# Changing a minibinder against an Actinocorallia NUDIX domain-containing protein

Target, a NUDIX domain-containing protein from Actinocorallia: MEFPRGVEVIVSALIVSPDDEVLLIRQPKWGDLWTPPGGHVEPGEKLAAAALREAEEETGLAELTLERLVHWGELIDPDGRTRPVHFVFFDFVLRARDKALRLDASEVAEARWVPFGELARYEIAEDFRVSIEKYLRSLTGRSSDDAVGE

Starting binder, the first template: MSRAERIFEAMREVAREIFPDLSEEEIENIVYDPEEGSFLLLDEDGNEIARFLAYLVRTPSGRTWVFFFKVRSNGLLGKPLNRFYVIPLSR

Modelled complex:
């Protein structure tokens, strides 16, 4: 098995709104699952800059702020791709102050702001589901006062 | 309604959605395990159907949610079972 583009570095943006929503998109090039905005890191580009750039380019969101890296890993030759791929990916949490979308229709077929309580109703790409879980978990247990049954 | 009661009702809501075949007796018999910080769902024979860790989540918006995370057994893999449910606690 050969990987014609070698190891490819991918970033994704878990975008959270002021109303406790996550932005989910569907992109034709990544299949029918709900995914985060994201794409390749360009030569000379830092990971965080790539995440902000890809999010802005695909969604038109203004004044996104980067909060932190939440998840990373590898995808090696996953099913359903037109070519063998070896991705090293990094997922960042971004905060949106303004929810107004101006989608890049050449890349994004659909986008939805999904409240945290409705996420279970969506078929979300597994790596993105993991990122959302890690984010929500990071908001729990940071104070002993937040534990259930105190 | 107390916070504990609201969290129990949220767990019952999740259980009804995930396991529509549970009886109301099984729903009412959901138990909380304080040593593990988890809720146990049992069938009528007392077998464990599911276990959920439960955590309070305070988001930057100032809202409080309860996060239920389905727990896998040690060393055992099932169907994709790691699903989370987030239920609002604020009004």
């Amino acid at each position: 098995m050969e990987f014609p583009r070698g190891v490819e570095v991918i970033v994704s943006a878990l975008i959270v709104s002021p109303d406790d929503e996550v932005l989910l998109i569907r992109q034709p090039k990544w299949g029918d699952l709900w995914t985060p905005p994201g794409g390749h890191v360009e030569p000379g580009e830092k990971l965080a800059a790539a995440a902000l750039r890809e999010a802005e380019e695909e969604t038109g969101l203004a004044e996104l702020t980067l909060e932190r890296l939440v998840h990373w890993g590898e995808l090696i030759d996953p099913d359903g791709r037109t070519r063998p791929v070896h991705f090293v990916f990094f997922d960042f949490v971004l905060r949106a102050r303004d929810k107004a979308l101006r989608l890049d229709a050449s890349e994004v077929a659909e986008a939805r702001w999904v409240p945290f309580g409705e996420l279970a109703r969506y078929e979300i790409a597994e790596d993105f589901r993991v990122s959302i879980e890690k984010y929500l978990r990071s908001l729990t247990g940071r104070s002993s006062d937040d534990a259930v049954g105190e | 309604m107390s916070r504990a009661e609201r969290i129990f009702e949220a767990m019952r809501e999740v259980a009804r959605e995930i396991f529509p075949d549970l009886s109301e007796e099984e729903i009412e018999n959901i138990v909380y395990d304080p040593e593990e910080g988890s809720f146990l769902l049992l069938d009528e024979d007392g077998n464990e159907i599911a276990r959920f860790l439960a955590y309070l989540v305070r988001t930057p918006s100032g809202r409080t949610w309860v996060f239920f995370f389905k727990v896998r057994s040690n060393g055992l893999l099932g169907k994709p079972l790691n699903r989370f449910y987030v239920i609002p606690l604020s009004r």

All structures and binding outcomes here are computed predictions, with no laboratory measurements behind them.

(1) Q: How does V57A+P60L change binding to the target? A: It sharply erodes predicted binding, so the template stays. The binder's Val57, in strand 3, rests against target Leu139 and Thr140, and its loop residue Pro60 against target Arg95. The candidate cannot be placed reliably. Lost packing or a looser loop could be responsible.

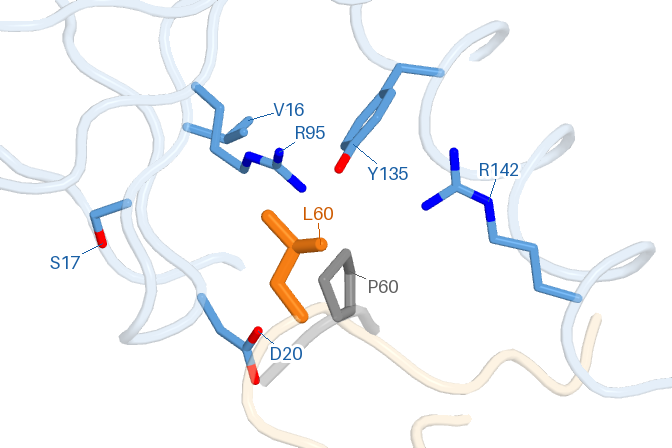
P60L near target Asp20 and Arg95, with the old side chain gray, the new one orange and target residues blue. The close-ups each come from a single predicted structure, whose polar contacts are dashed; the text follows the consensus of the predictions, so the two can differ.

(2) Q: Is L56Y+F84V a stronger or weaker binder than the template? A: Much weaker, as predicted, with no dependable bound structure. Binder Leu56, in strand 3, only grazes target Thr140, but the binder's loop residue Phe84 nestles among target Leu119, Arg129, Ile132, Glu133 and Leu136. Valine probably cannot fill that helical patch, though Tyr56 may also contribute.

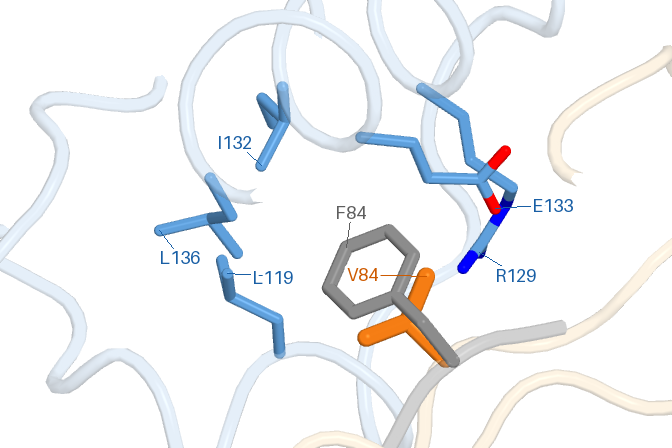
F84V among target Leu119, Ile132 and Leu136.

(3) Q: Is binding better after R83H, or not? A: Not better; the prediction is about unchanged, and the template stays. The binder's loop residue Arg83 lies near target Arg129, a like charge. Histidine merely brushes target Arg129 and Glu133, while binder Phe69 loses contact with target Arg137. Any relief from repulsion may be small or offset.

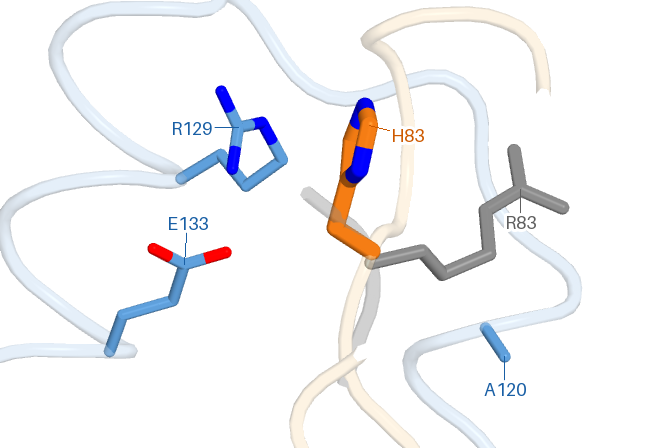
R83H beside target Arg129 and Glu133.

(4) Q: Does F69V+F84Y make the binder less effective? A: No, about equally effective as modelled, and it is not adopted. In binder strand 4, Phe69 leans on target Glu133 and Arg137, whereas valine hardly reaches Glu133. Binder Tyr84 keeps target Arg129, Ile132 and Glu133 but loses Leu119 and Leu136. Retaining a large ring may be enough.

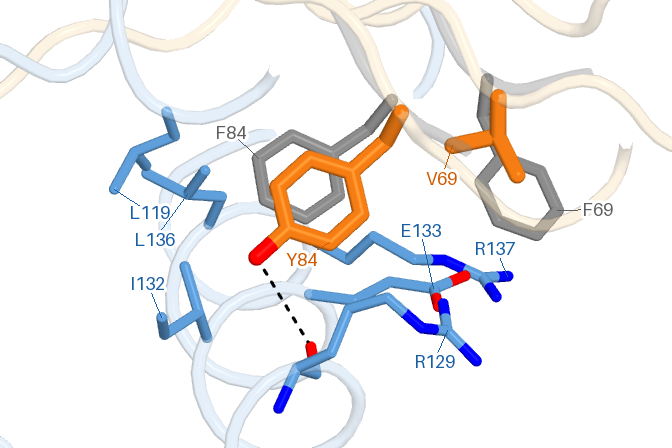
F69V+F84Y near target Ile132, Glu133 and Arg137.

(5) Q: What does Y55F+R83Q do to affinity? A: It greatly lowers predicted affinity. Binder Tyr55, in strand 3, lies against target Thr140 and loses its hydroxyl, while binder position 83 loses its charge near target Arg129. No trustworthy complex emerges, and the old contacts do not explain so large a drop.

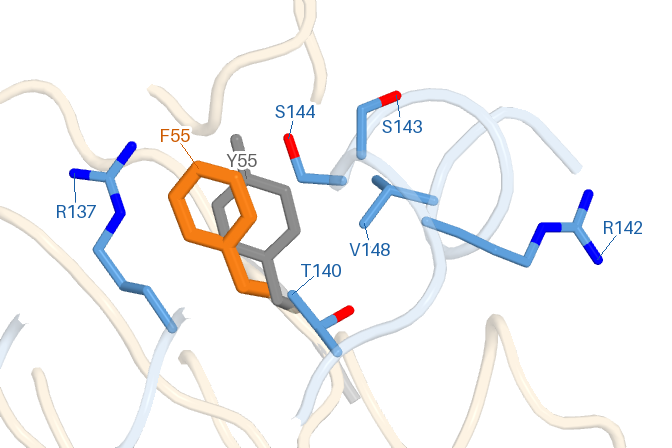
Y55F near target Arg137 and Thr140.

(6) Q: Would you expect I7Y+R63Q to help the binder engage the target? A: No, it is expected to hinder engagement severely, leaving the placement uncertain. Binder Ile7, in helix 1, touches target Val148. Binder Arg63, in strand 4, hydrogen-bonds to target Asp19's backbone and forms a salt bridge with Asp20. Neutral glutamine cannot keep that bridge, a plausible cost, although the bulkier Tyr7 may also matter.

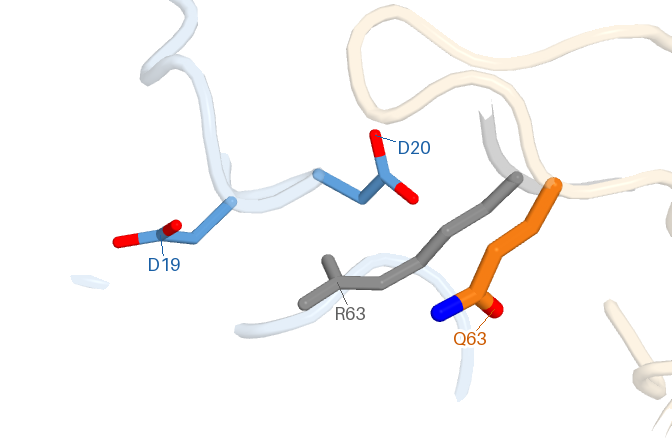
R63Q beside target Asp19 and Asp20.

(7) Q: How does F67A change binding? A: It boosts predicted binding, and this candidate becomes the template. Binder Phe67, in strand 4, presses against target Arg137, whereas alanine makes no lasting target contact. The lost contact does not explain the gain; perhaps the ring fits awkwardly among these particular neighbors.

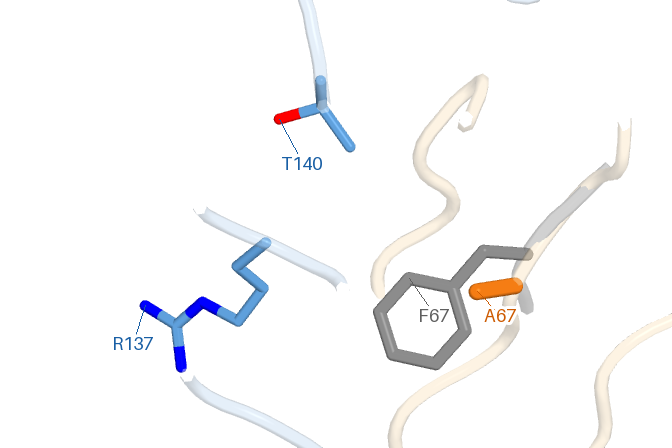
F67A near target Arg137 and Thr140.

(8) Q: Is L56R a stronger or weaker binder than the template? A: Neither; it is predicted to be about on par and is set aside. Binder Leu56 skims target Leu139, Thr140 and Gly141. Arginine reaches target Asp146, making a salt bridge and a hydrogen bond to its backbone. However, binder Arg58 loses its backbone hydrogen bond with target Leu139, which may cancel the benefit.

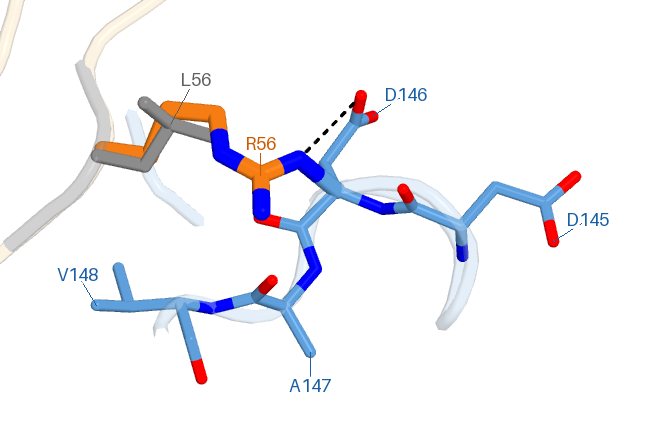
L56R near target Asp145 and Asp146.

(9) Q: Is binding better after R58N+V86E, or not? A: No, predicted binding is far worse, with no reliable arrangement. Binder Arg58, in strand 3, bonds to target Leu139 through its backbone, as asparagine could in principle. Binder Val86, in strand 5, sits against target Phe116, where a charged glutamate is probably unwelcome, though neither change is tested alone.

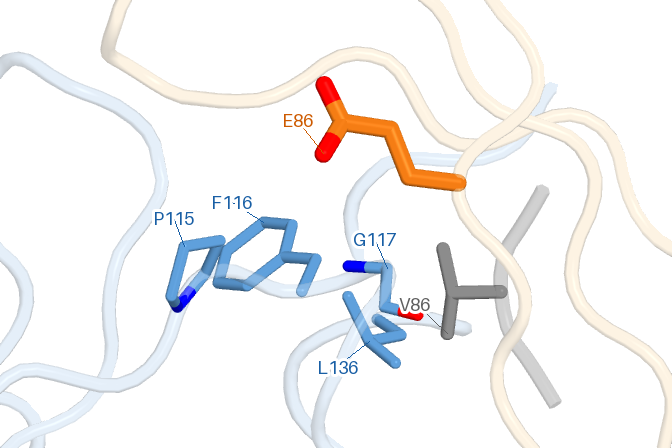
V86E laid onto the template's pose, near target Phe116 and Leu136.

(10) Q: Does F84H+Y85K make the binder less effective? A: Yes, far less effective in the prediction, which finds no convincing fit. Binder Phe84 contacts target Leu119, Arg129, Ile132 and Leu136, and binder Tyr85, in strand 5, covers target Ala120. More polar replacements likely suit this largely nonpolar surface poorly.

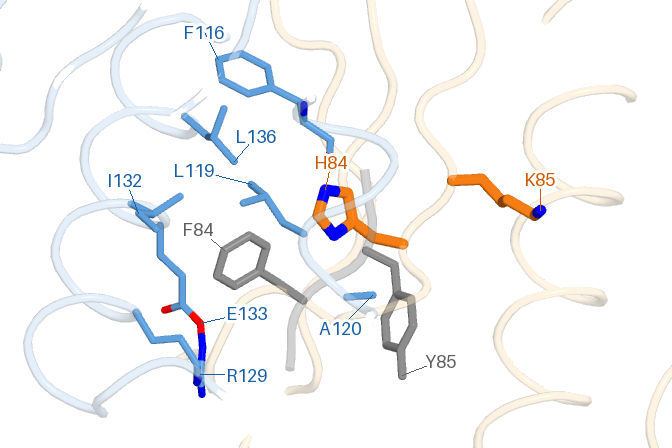
F84H+Y85K laid onto the template's pose, near target Leu119, Ala120 and Ile132.

(11) Q: What does R58Y+F69K do to affinity? A: It raises predicted affinity, and both changes join F67A in the template. Binder Tyr58 keeps the backbone bond to target Leu139 and adds packing against Thr140. Binder Lys69 gives up phenylalanine's contact with target Arg137 but stays against Glu133, now with a salt bridge. Either new interaction could account for the gain.

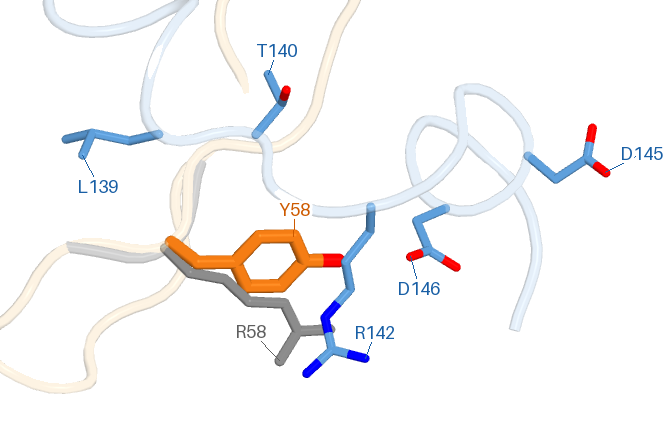
R58Y near target Leu139 and Thr140.

(12) Q: Would you expect A67F+V86L to help engagement? A: Yes, it is expected to help, and both changes enter the template. Unlike alanine, the binder's restored Phe67 meets target Glu133 and Leu136. Binder Leu86 keeps valine's contact with target Phe116 and also reaches Leu136, while binder Trp65 gains target Gly117. The ring may fit better in its new surroundings, or leucine may supply the benefit.

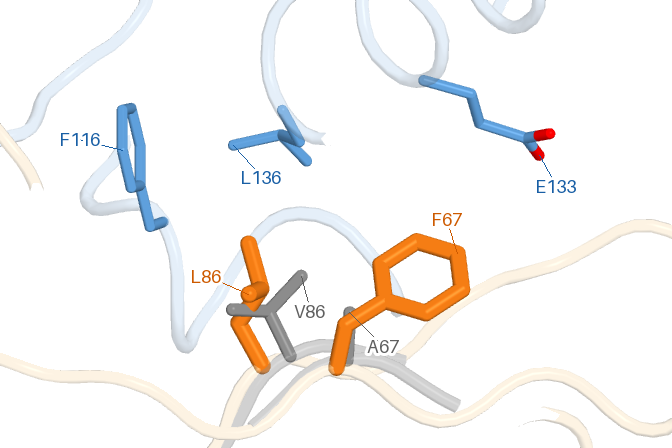
A67F+V86L beside target Phe116, Glu133 and Leu136.

(13) Q: How does Y58P change binding? A: It leaves predicted binding about as is, so the template keeps tyrosine. Binder Tyr58 bonds to target Leu139's backbone and now rests on Gly141. Proline, which has no backbone NH, loses that bond and touches target Ser143, suggesting the bond is dispensable here.

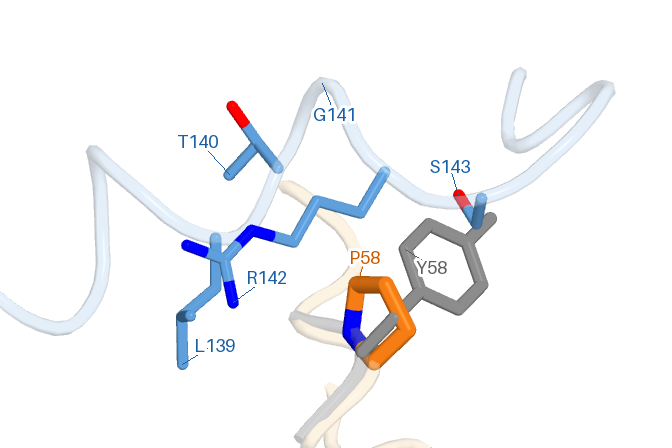
Y58P near target Leu139, Gly141 and Ser143.

(14) Q: Is R6E+L40V a stronger or weaker binder than the template? A: Neither, about on par as computed, and the template stays. Binder positions 6, in helix 1, and 40, in strand 2, make no persistent target contact before or after, which probably explains why even a charge reversal is tolerated.

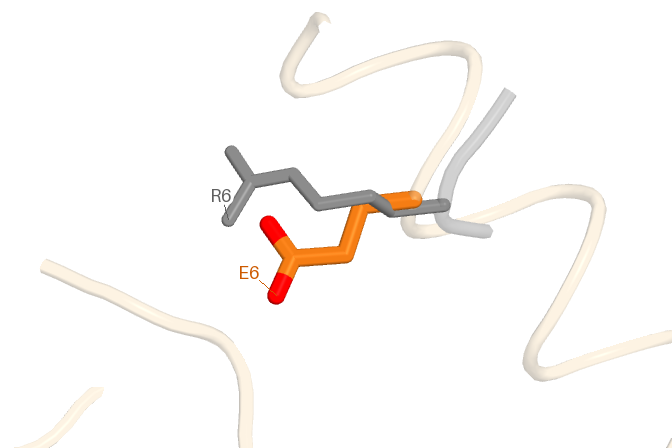
R6E, with no target residue close enough to draw.

(15) Q: Is binding better after F84M+Y85L, or not? A: No, it is predicted to be far worse. Binder Met84 retains target Leu119 and Ile132 but loses Arg129, Glu133 and Leu136, and binder Leu85 scarcely reaches target Ala120. Binder Phe67 also trades target Leu136 for Arg137, whose positive charge now lies near binder Lys69. Hydrophobicity without the rings' shape seems insufficient.

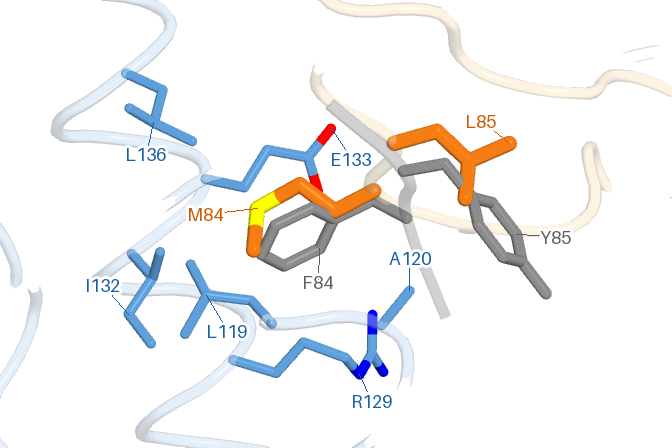
F84M+Y85L near target Leu119, Ala120 and Ile132.

(16) Q: Does L53R+L81E make the binder less effective? A: No, about equally effective as modelled, and neither change is kept. Binder positions 53, in strand 3, and 81, in a loop, have no stable target contact with either side chain, so the new charges probably stay clear of the interface.

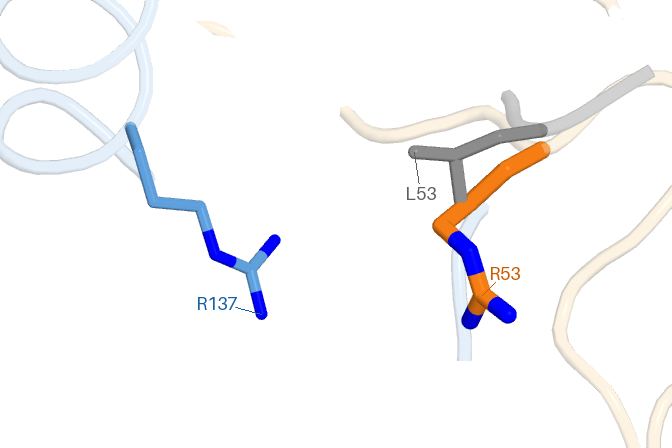
L53R with target Arg137.

(17) Q: What does P60V+N82K do to affinity? A: It lowers predicted affinity steeply. In the binder's loops, Pro60 touches target Arg95, and Asn82 lies against target Arg129 with a backbone hydrogen bond to it. Neither replacement holds a target contact, and the binder shifts position, suggesting that one or both loops help set its orientation.

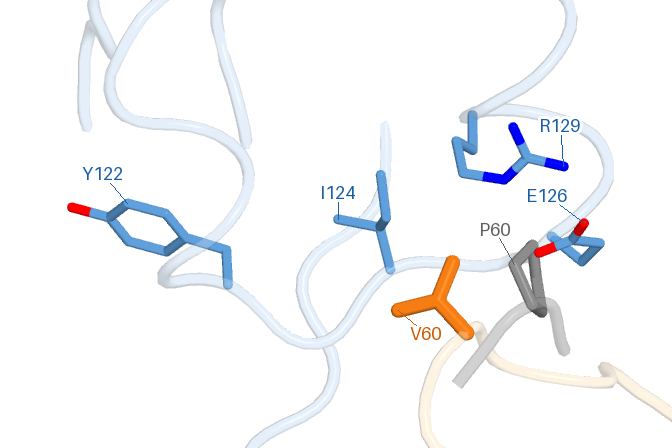
P60V with the old binder laid onto the new pose, showing target Tyr122, Glu126 and Arg129.

The best design is candidate 12, which carries R58Y+F69K+V86L relative to the start, with Phe67 restored. It is predicted to bind far better than the starting binder, through a confidently modelled interface.

Final sequence: MSRAERIFEAMREVAREIFPDLSEEEIENIVYDPEEGSFLLLDEDGNEIARFLAYLVYTPSGRTWVFFKKVRSNGLLGKPLNRFYLIPLSR

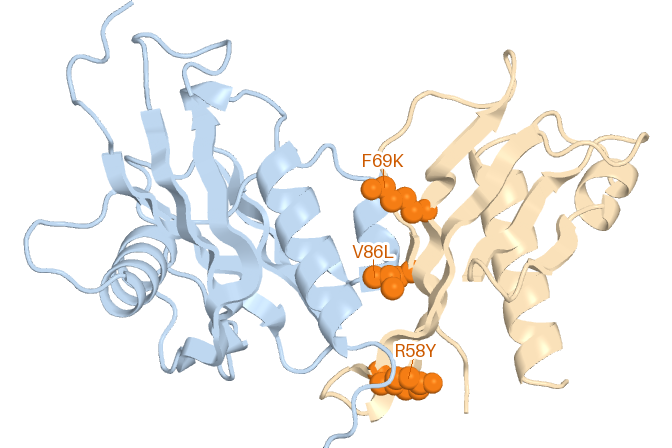
The final complex, with the target pale blue, the binder pale orange and side chains that differ from the start as orange spheres.

The predictions favor a binder that covers the target's nonpolar helical surface at Phe116, Leu119, Ala120, Ile132 and Leu136. That means large aromatic rings at binder positions 84 and 85, supported by Leu86 and Val57. The value of binder Phe67 appears to depend on its neighbors. At the edges, the favored pair is binder Lys69, opposite target Glu133, and Tyr58, alongside target Leu139.

They also favor keeping the binder's polar cluster around target Asp20: hydrogen bonds from Thr59, Ser61 and Trp65, none of them varied here, and a salt bridge from Arg63. Binder Tyr55, Pro60 and Asn82 look worth preserving too. The changes to avoid are shrinking or removing the rings at 84 and 85, placing a charge against target Phe116, and neutralizing binder Arg63, although each warning comes from paired changes. Changes away from the interface bring no predicted gain.